A tryptophan set in a loop is the most distinctive residue of this site on a restriction endonuclease type IV Mrr domain-containing protein from Bacillota. Nearby helices supply hydrophobic side chains, a tyrosine and several charges, and a second loop offers two asparagines.

Target: MFEASENTCTTAEKGKILEDMACYLFETVPGIQIAERNVMNIYDTEEIDVAIWNNQDVEGLKFLSCLILIECKNWSCPVSSIEVNWFANKVENRGLDFGILIAANGITKGKNEIKRAQSVLLEYLRKRIRIIVIEKEDILALNNSNDMVELIKKKICKLVVNA

Starting minibinder, 66 residues: MSKEEYHELVKKEQKEQAEEQGSGFSAEIVENLLDGAEDFSSEEFDEFIELLARLIKVRGEFLRKQ

All complexes are modelled, and all binding outcomes are computed from them rather than measured. The binder lays its third helix across the site, from the target's tryptophan, W75, to N143 and N144. Each candidate makes one or more swaps in the baseline, the best binder so far, and is compared with it.

## Candidate 1: F48V

F48V is predicted to diminish binding. In binder helix 3, F48 rests against target I17, M21 and W75. The variant cannot be placed reliably, but valine is probably too short to cover this hydrophobic patch.

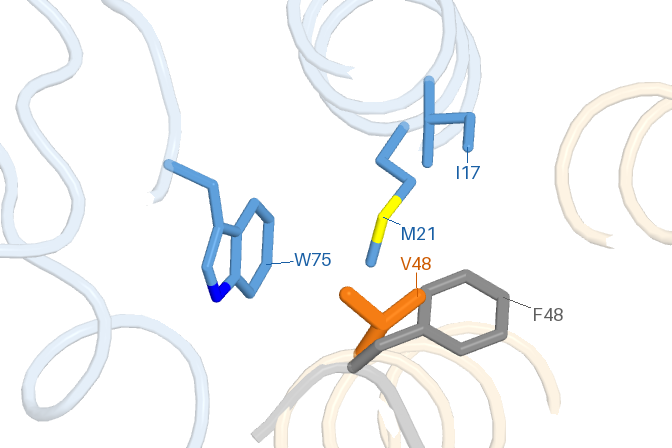
F48V beside target I17, M21 and W75, with the old side chain gray, the new one orange and target residues blue. Dashes in these pictures mark polar contacts in a single prediction; some don't hold up in repeat predictions, and the text doesn't count them.

## Candidate 2: F40Y

F40Y scores below the baseline. Binder F40 reaches from a loop to target K14, I17 and W75. Tyrosine adds only a hydroxyl, which may be costly to bury here, although the variant's position is too uncertain to confirm this.

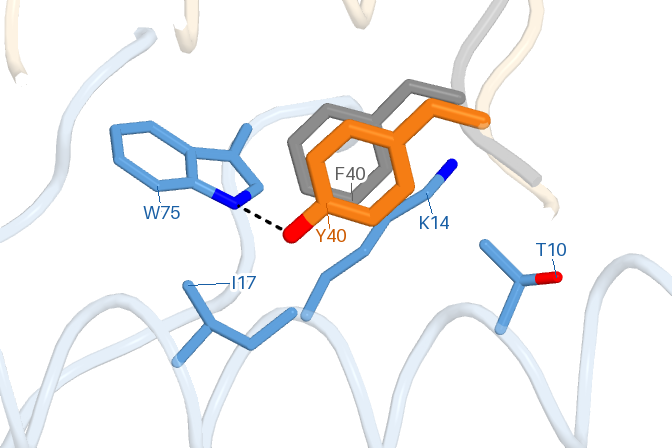
F40Y with target T10, K14, I17 and W75.

## Candidate 3: K57I

K57I is predicted to boost binding and joins the baseline. The helix 3 lysine lies against target N143 and hydrogen-bonds to it, whereas isoleucine only grazes it. That bond appears dispensable, but the contacts do not explain the gain.

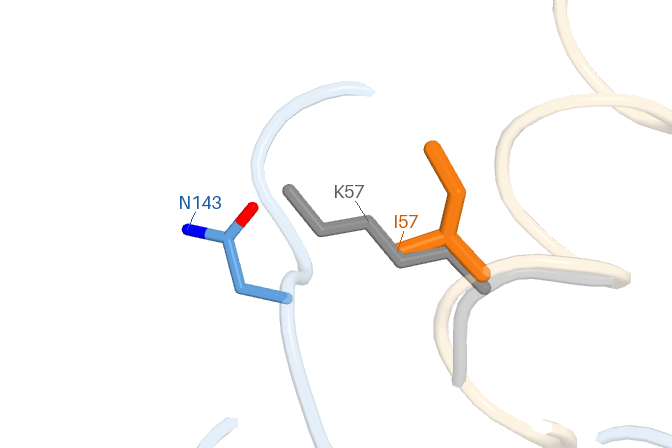
K57I next to target N143.

## Candidate 4: F25L

With F25L, predicted binding is weaker. Both side chains meet target Y24 from a binder loop, but binder L33 loses its own contact with Y24. The aromatic ring may better support this cluster in the current sequence, and F25 stays.

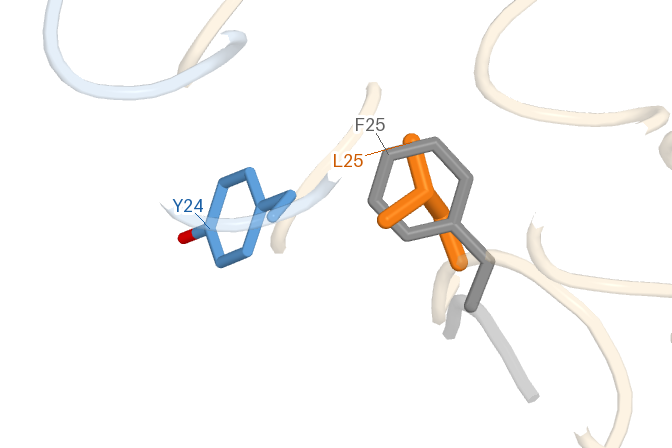
F25L beside target Y24.

## Candidate 5: R54E

R54E scores far below the baseline. From helix 3, R54 hydrogen-bonds to target N143 and the backbone of L140 and L142, while leaning on both leucines. No dependable complex emerges with glutamate, plausibly because it is shorter and cannot donate hydrogen bonds to backbone carbonyls.

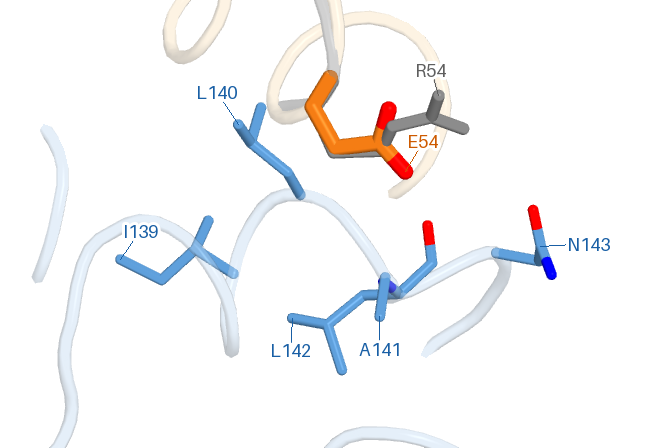
R54E with target I139, L140, A141, L142 and N143.

## Candidate 6: F25H

F25H is predicted to diminish binding greatly. The loop phenylalanine sits against target Y24, while the histidine variant has no clear placement. Histidine keeps a ring but is smaller and more polar, suggesting that hydrophobic surface matters here more than aromaticity alone.

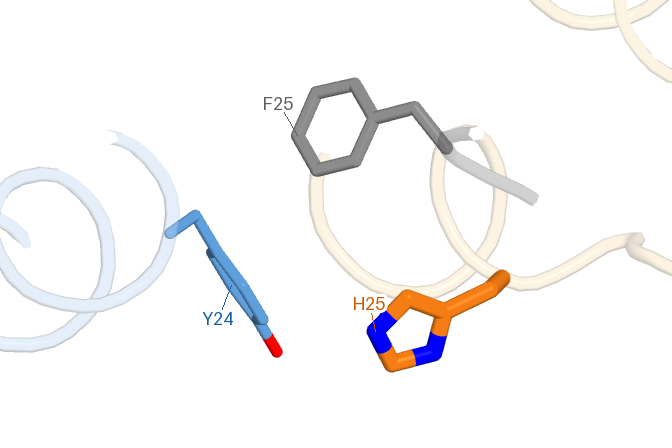
F25H near target Y24, with the variant laid onto the baseline's pose.

## Candidate 7: L33H+I57T+E61Y

With L33H+I57T+E61Y, the modelled interface deteriorates sharply, leaving the new contacts uncertain. In the baseline, L33 of helix 2 meets target M21 and Y24, while I57 and E61 of helix 3 lie by target N143 and N144, respectively. A polar histidine could disturb the hydrophobic contact, but no single swap can be blamed.

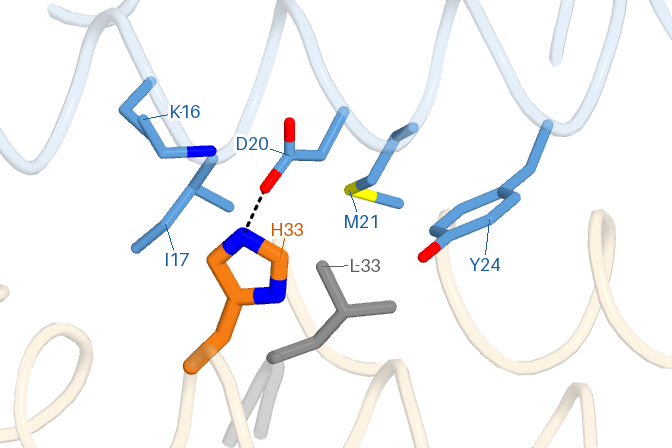
L33H among target K16, I17, D20, M21 and Y24.

## Candidate 8: E47Y

E47Y makes predicted binding much weaker. In the baseline, this helix 3 glutamate forms a salt bridge with target K136 and a hydrogen bond with target W75. Tyrosine removes the charge and adds bulk, either of which may explain why the variant finds no convincing fit.

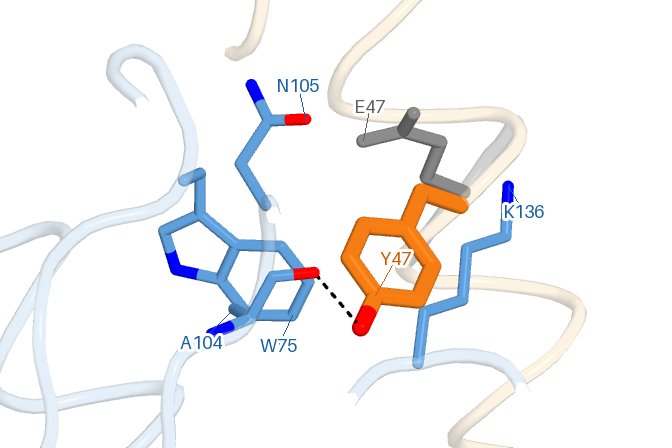
E47Y with target W75, A104, N105 and K136.

## Candidate 9: E61D

With E61D, the modelled interface improves, and the swap is carried forward alongside K57I. Near the end of helix 3, aspartate keeps the contact with target N144 and adds hydrogen bonds to the backbone and side chain of target S145. Binder V58 also trades target N143 for S145. The shorter side chain seems to place the same charge where this loop can engage it.

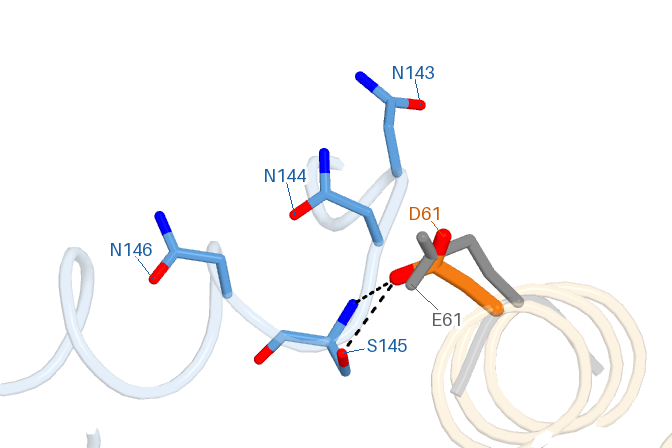
E61D beside target N143, N144, S145 and N146.

## Candidate 10: G36P+L52A+F62D

G36P+L52A+F62D scores far below the baseline and yields no trustworthy arrangement. Beforehand, binder G36 and L52 just brush target I17 and M21, respectively, and binder F62 covers target T28. Proline may distort helix 2, while alanine and aspartate strip hydrophobic bulk from helix 3, but their effects cannot be separated.

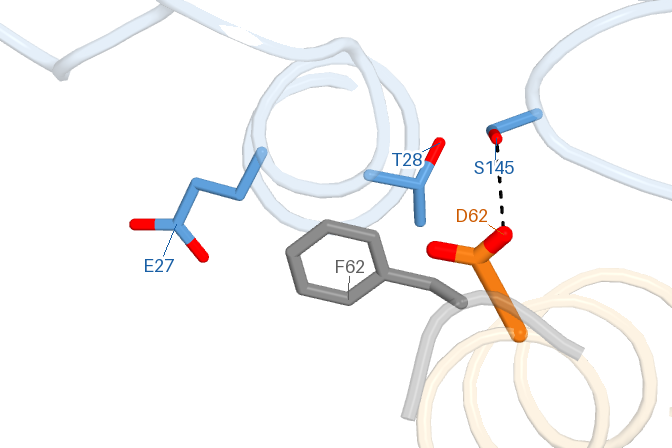
F62D with target E27, T28 and S145.

## Candidate 11: E38K

E38K is predicted to diminish binding. Neither side chain at this binder loop position keeps a lasting contact with the target. Elsewhere, binder L33 and I57 settle against target M21 and N143, respectively, while binder E44 leaves target W75. These mixed shifts offer no clear explanation.

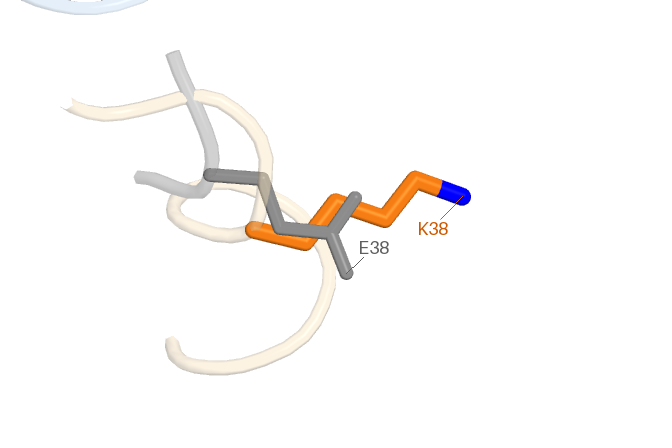
E38K, with no target residue near enough to draw.

## Candidate 12: I49V

I49V scores about level with the baseline and is not retained. Neither residue at this helix 3 position consistently reaches the target, which may be why losing a methyl group matters little.

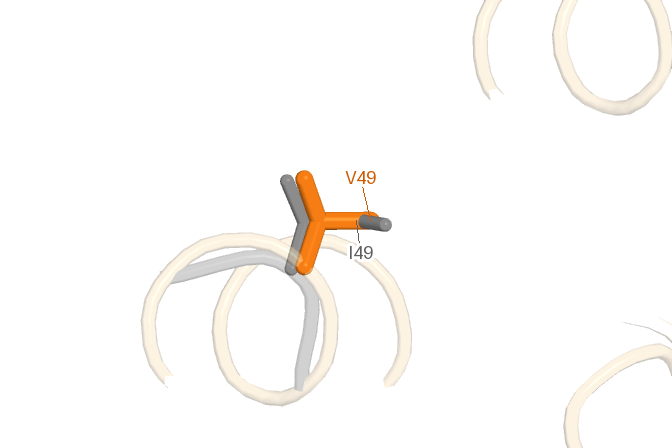
I49V, with no target residue within drawing range.

## Candidate 13: K15I+F25L+E38K

K15I+F25L+E38K is predicted to boost binding greatly, and all three swaps enter the baseline. Binder L25 keeps the contact with target Y24, while positions 15, in helix 1, and 38 make no stable target contact before or after. Binder F62 gains target S145, but binder L33 and F40 lose target Y24 and I17, respectively.

These contacts do not account for so large a gain, and F25L and E38K each scored below their baselines alone. K15I might alter the binder's internal packing, but it is never tested separately, so the credit belongs to the combination.

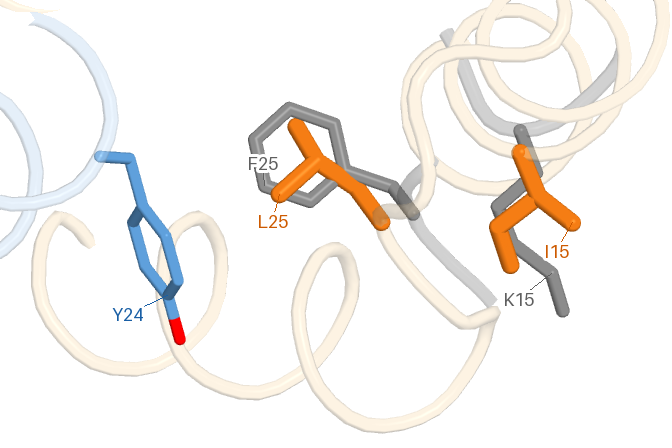
F25L and K15I, shown with target Y24.

## Candidate 14: L25R+L51Y+K65N

With L25R+L51Y+K65N, predicted binding is far weaker, and the binder's placement is unresolved. In the baseline, L25 meets target Y24, L51 nestles among target W75, K136, I139 and L140, and K65 skims target S145 and N146. Tyrosine may crowd the pocket at position 51, and arginine brings charge to a hydrophobic contact, though neither cause is isolated.

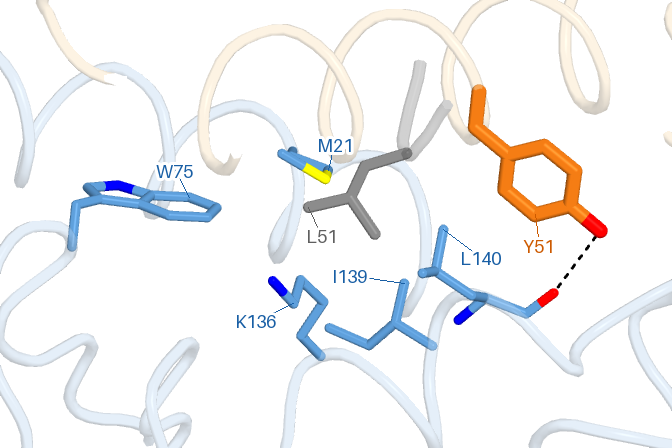
L51Y among target M21, W75, K136, I139 and L140.

## Candidate 15: R59H

With R59H, the modelled interface deteriorates severely. The helix 3 arginine lies along target Y24 and T28, hydrogen-bonds to the Y24 backbone and forms a salt bridge with target E27. Histidine retains only T28, probably lacking the reach and charge for the rest. Binder L33 regains target Y24, but binder L55 loses target M21.

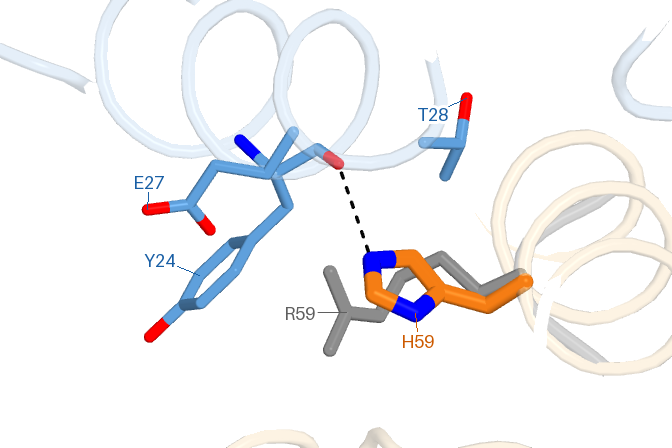
R59H with target Y24, E27 and T28.

## Candidate 16: F62Y

F62Y leaves predicted binding essentially unchanged, and F62 stays. Both rings sit against target T28 and S145 from the end of helix 3, suggesting that the hydroxyl has room but adds little.

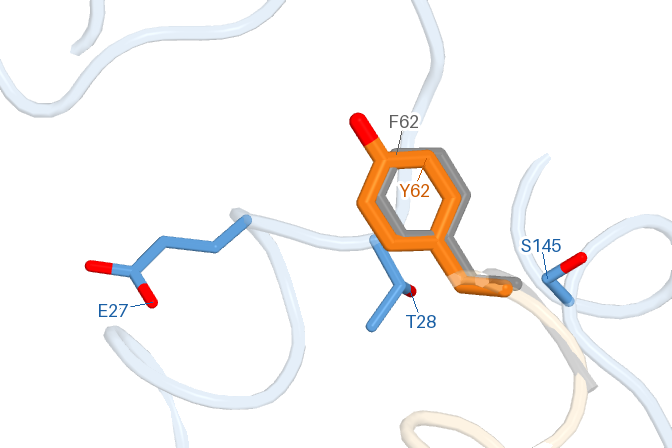
F62Y beside target E27, T28 and S145.

The best design overall is candidate 13, which carries K15I+F25L+E38K+K57I+E61D. It scores far above the start, and its interface is predicted with confidence.

Final sequence: MSKEEYHELVKKEQIEQAEEQGSGLSAEIVENLLDGAKDFSSEEFDEFIELLARLIIVRGDFLRKQ

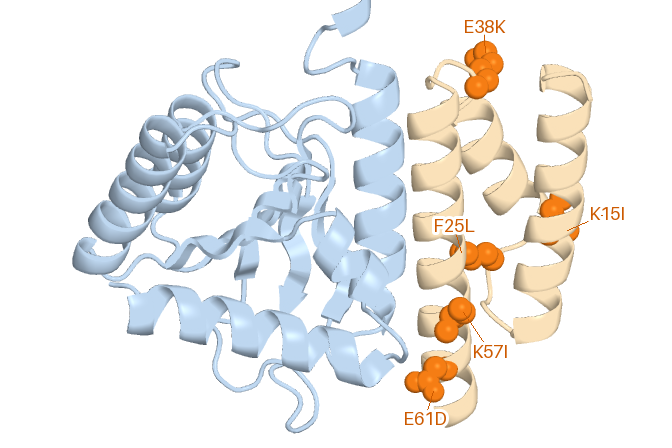
The whole final complex, with the target pale blue, the binder pale orange and side chains that differ from the start as orange spheres.

Against this target, the predictions favor a helix with a hydrophobic face. Binder F48, L51, L55 and V58 cover the surface running from target W75 through M21 and L140 to T28. A large hydrophobic side chain suits binder position 48, phenylalanine is preferred to tyrosine at loop position 40, and either ring serves at 62. Opposite target Y24, position 25 favors a nonpolar residue, with leucine coming out ahead only in the company of I15 and K38.

Around that face, the predictions favor polar side chains of the right length and charge: glutamate at 47 for target K136, arginine at 54 for the target backbone near L142, arginine at 59 for target Y24 and E27, and aspartate at 61 for target S145. Binder E44 also pairs with target K14, though it is never varied, and isoleucine is preferred to lysine at 57. The models argue against shrinking F48, removing or reversing the charges at 47, 54 and 59, or placing a polar residue at 25.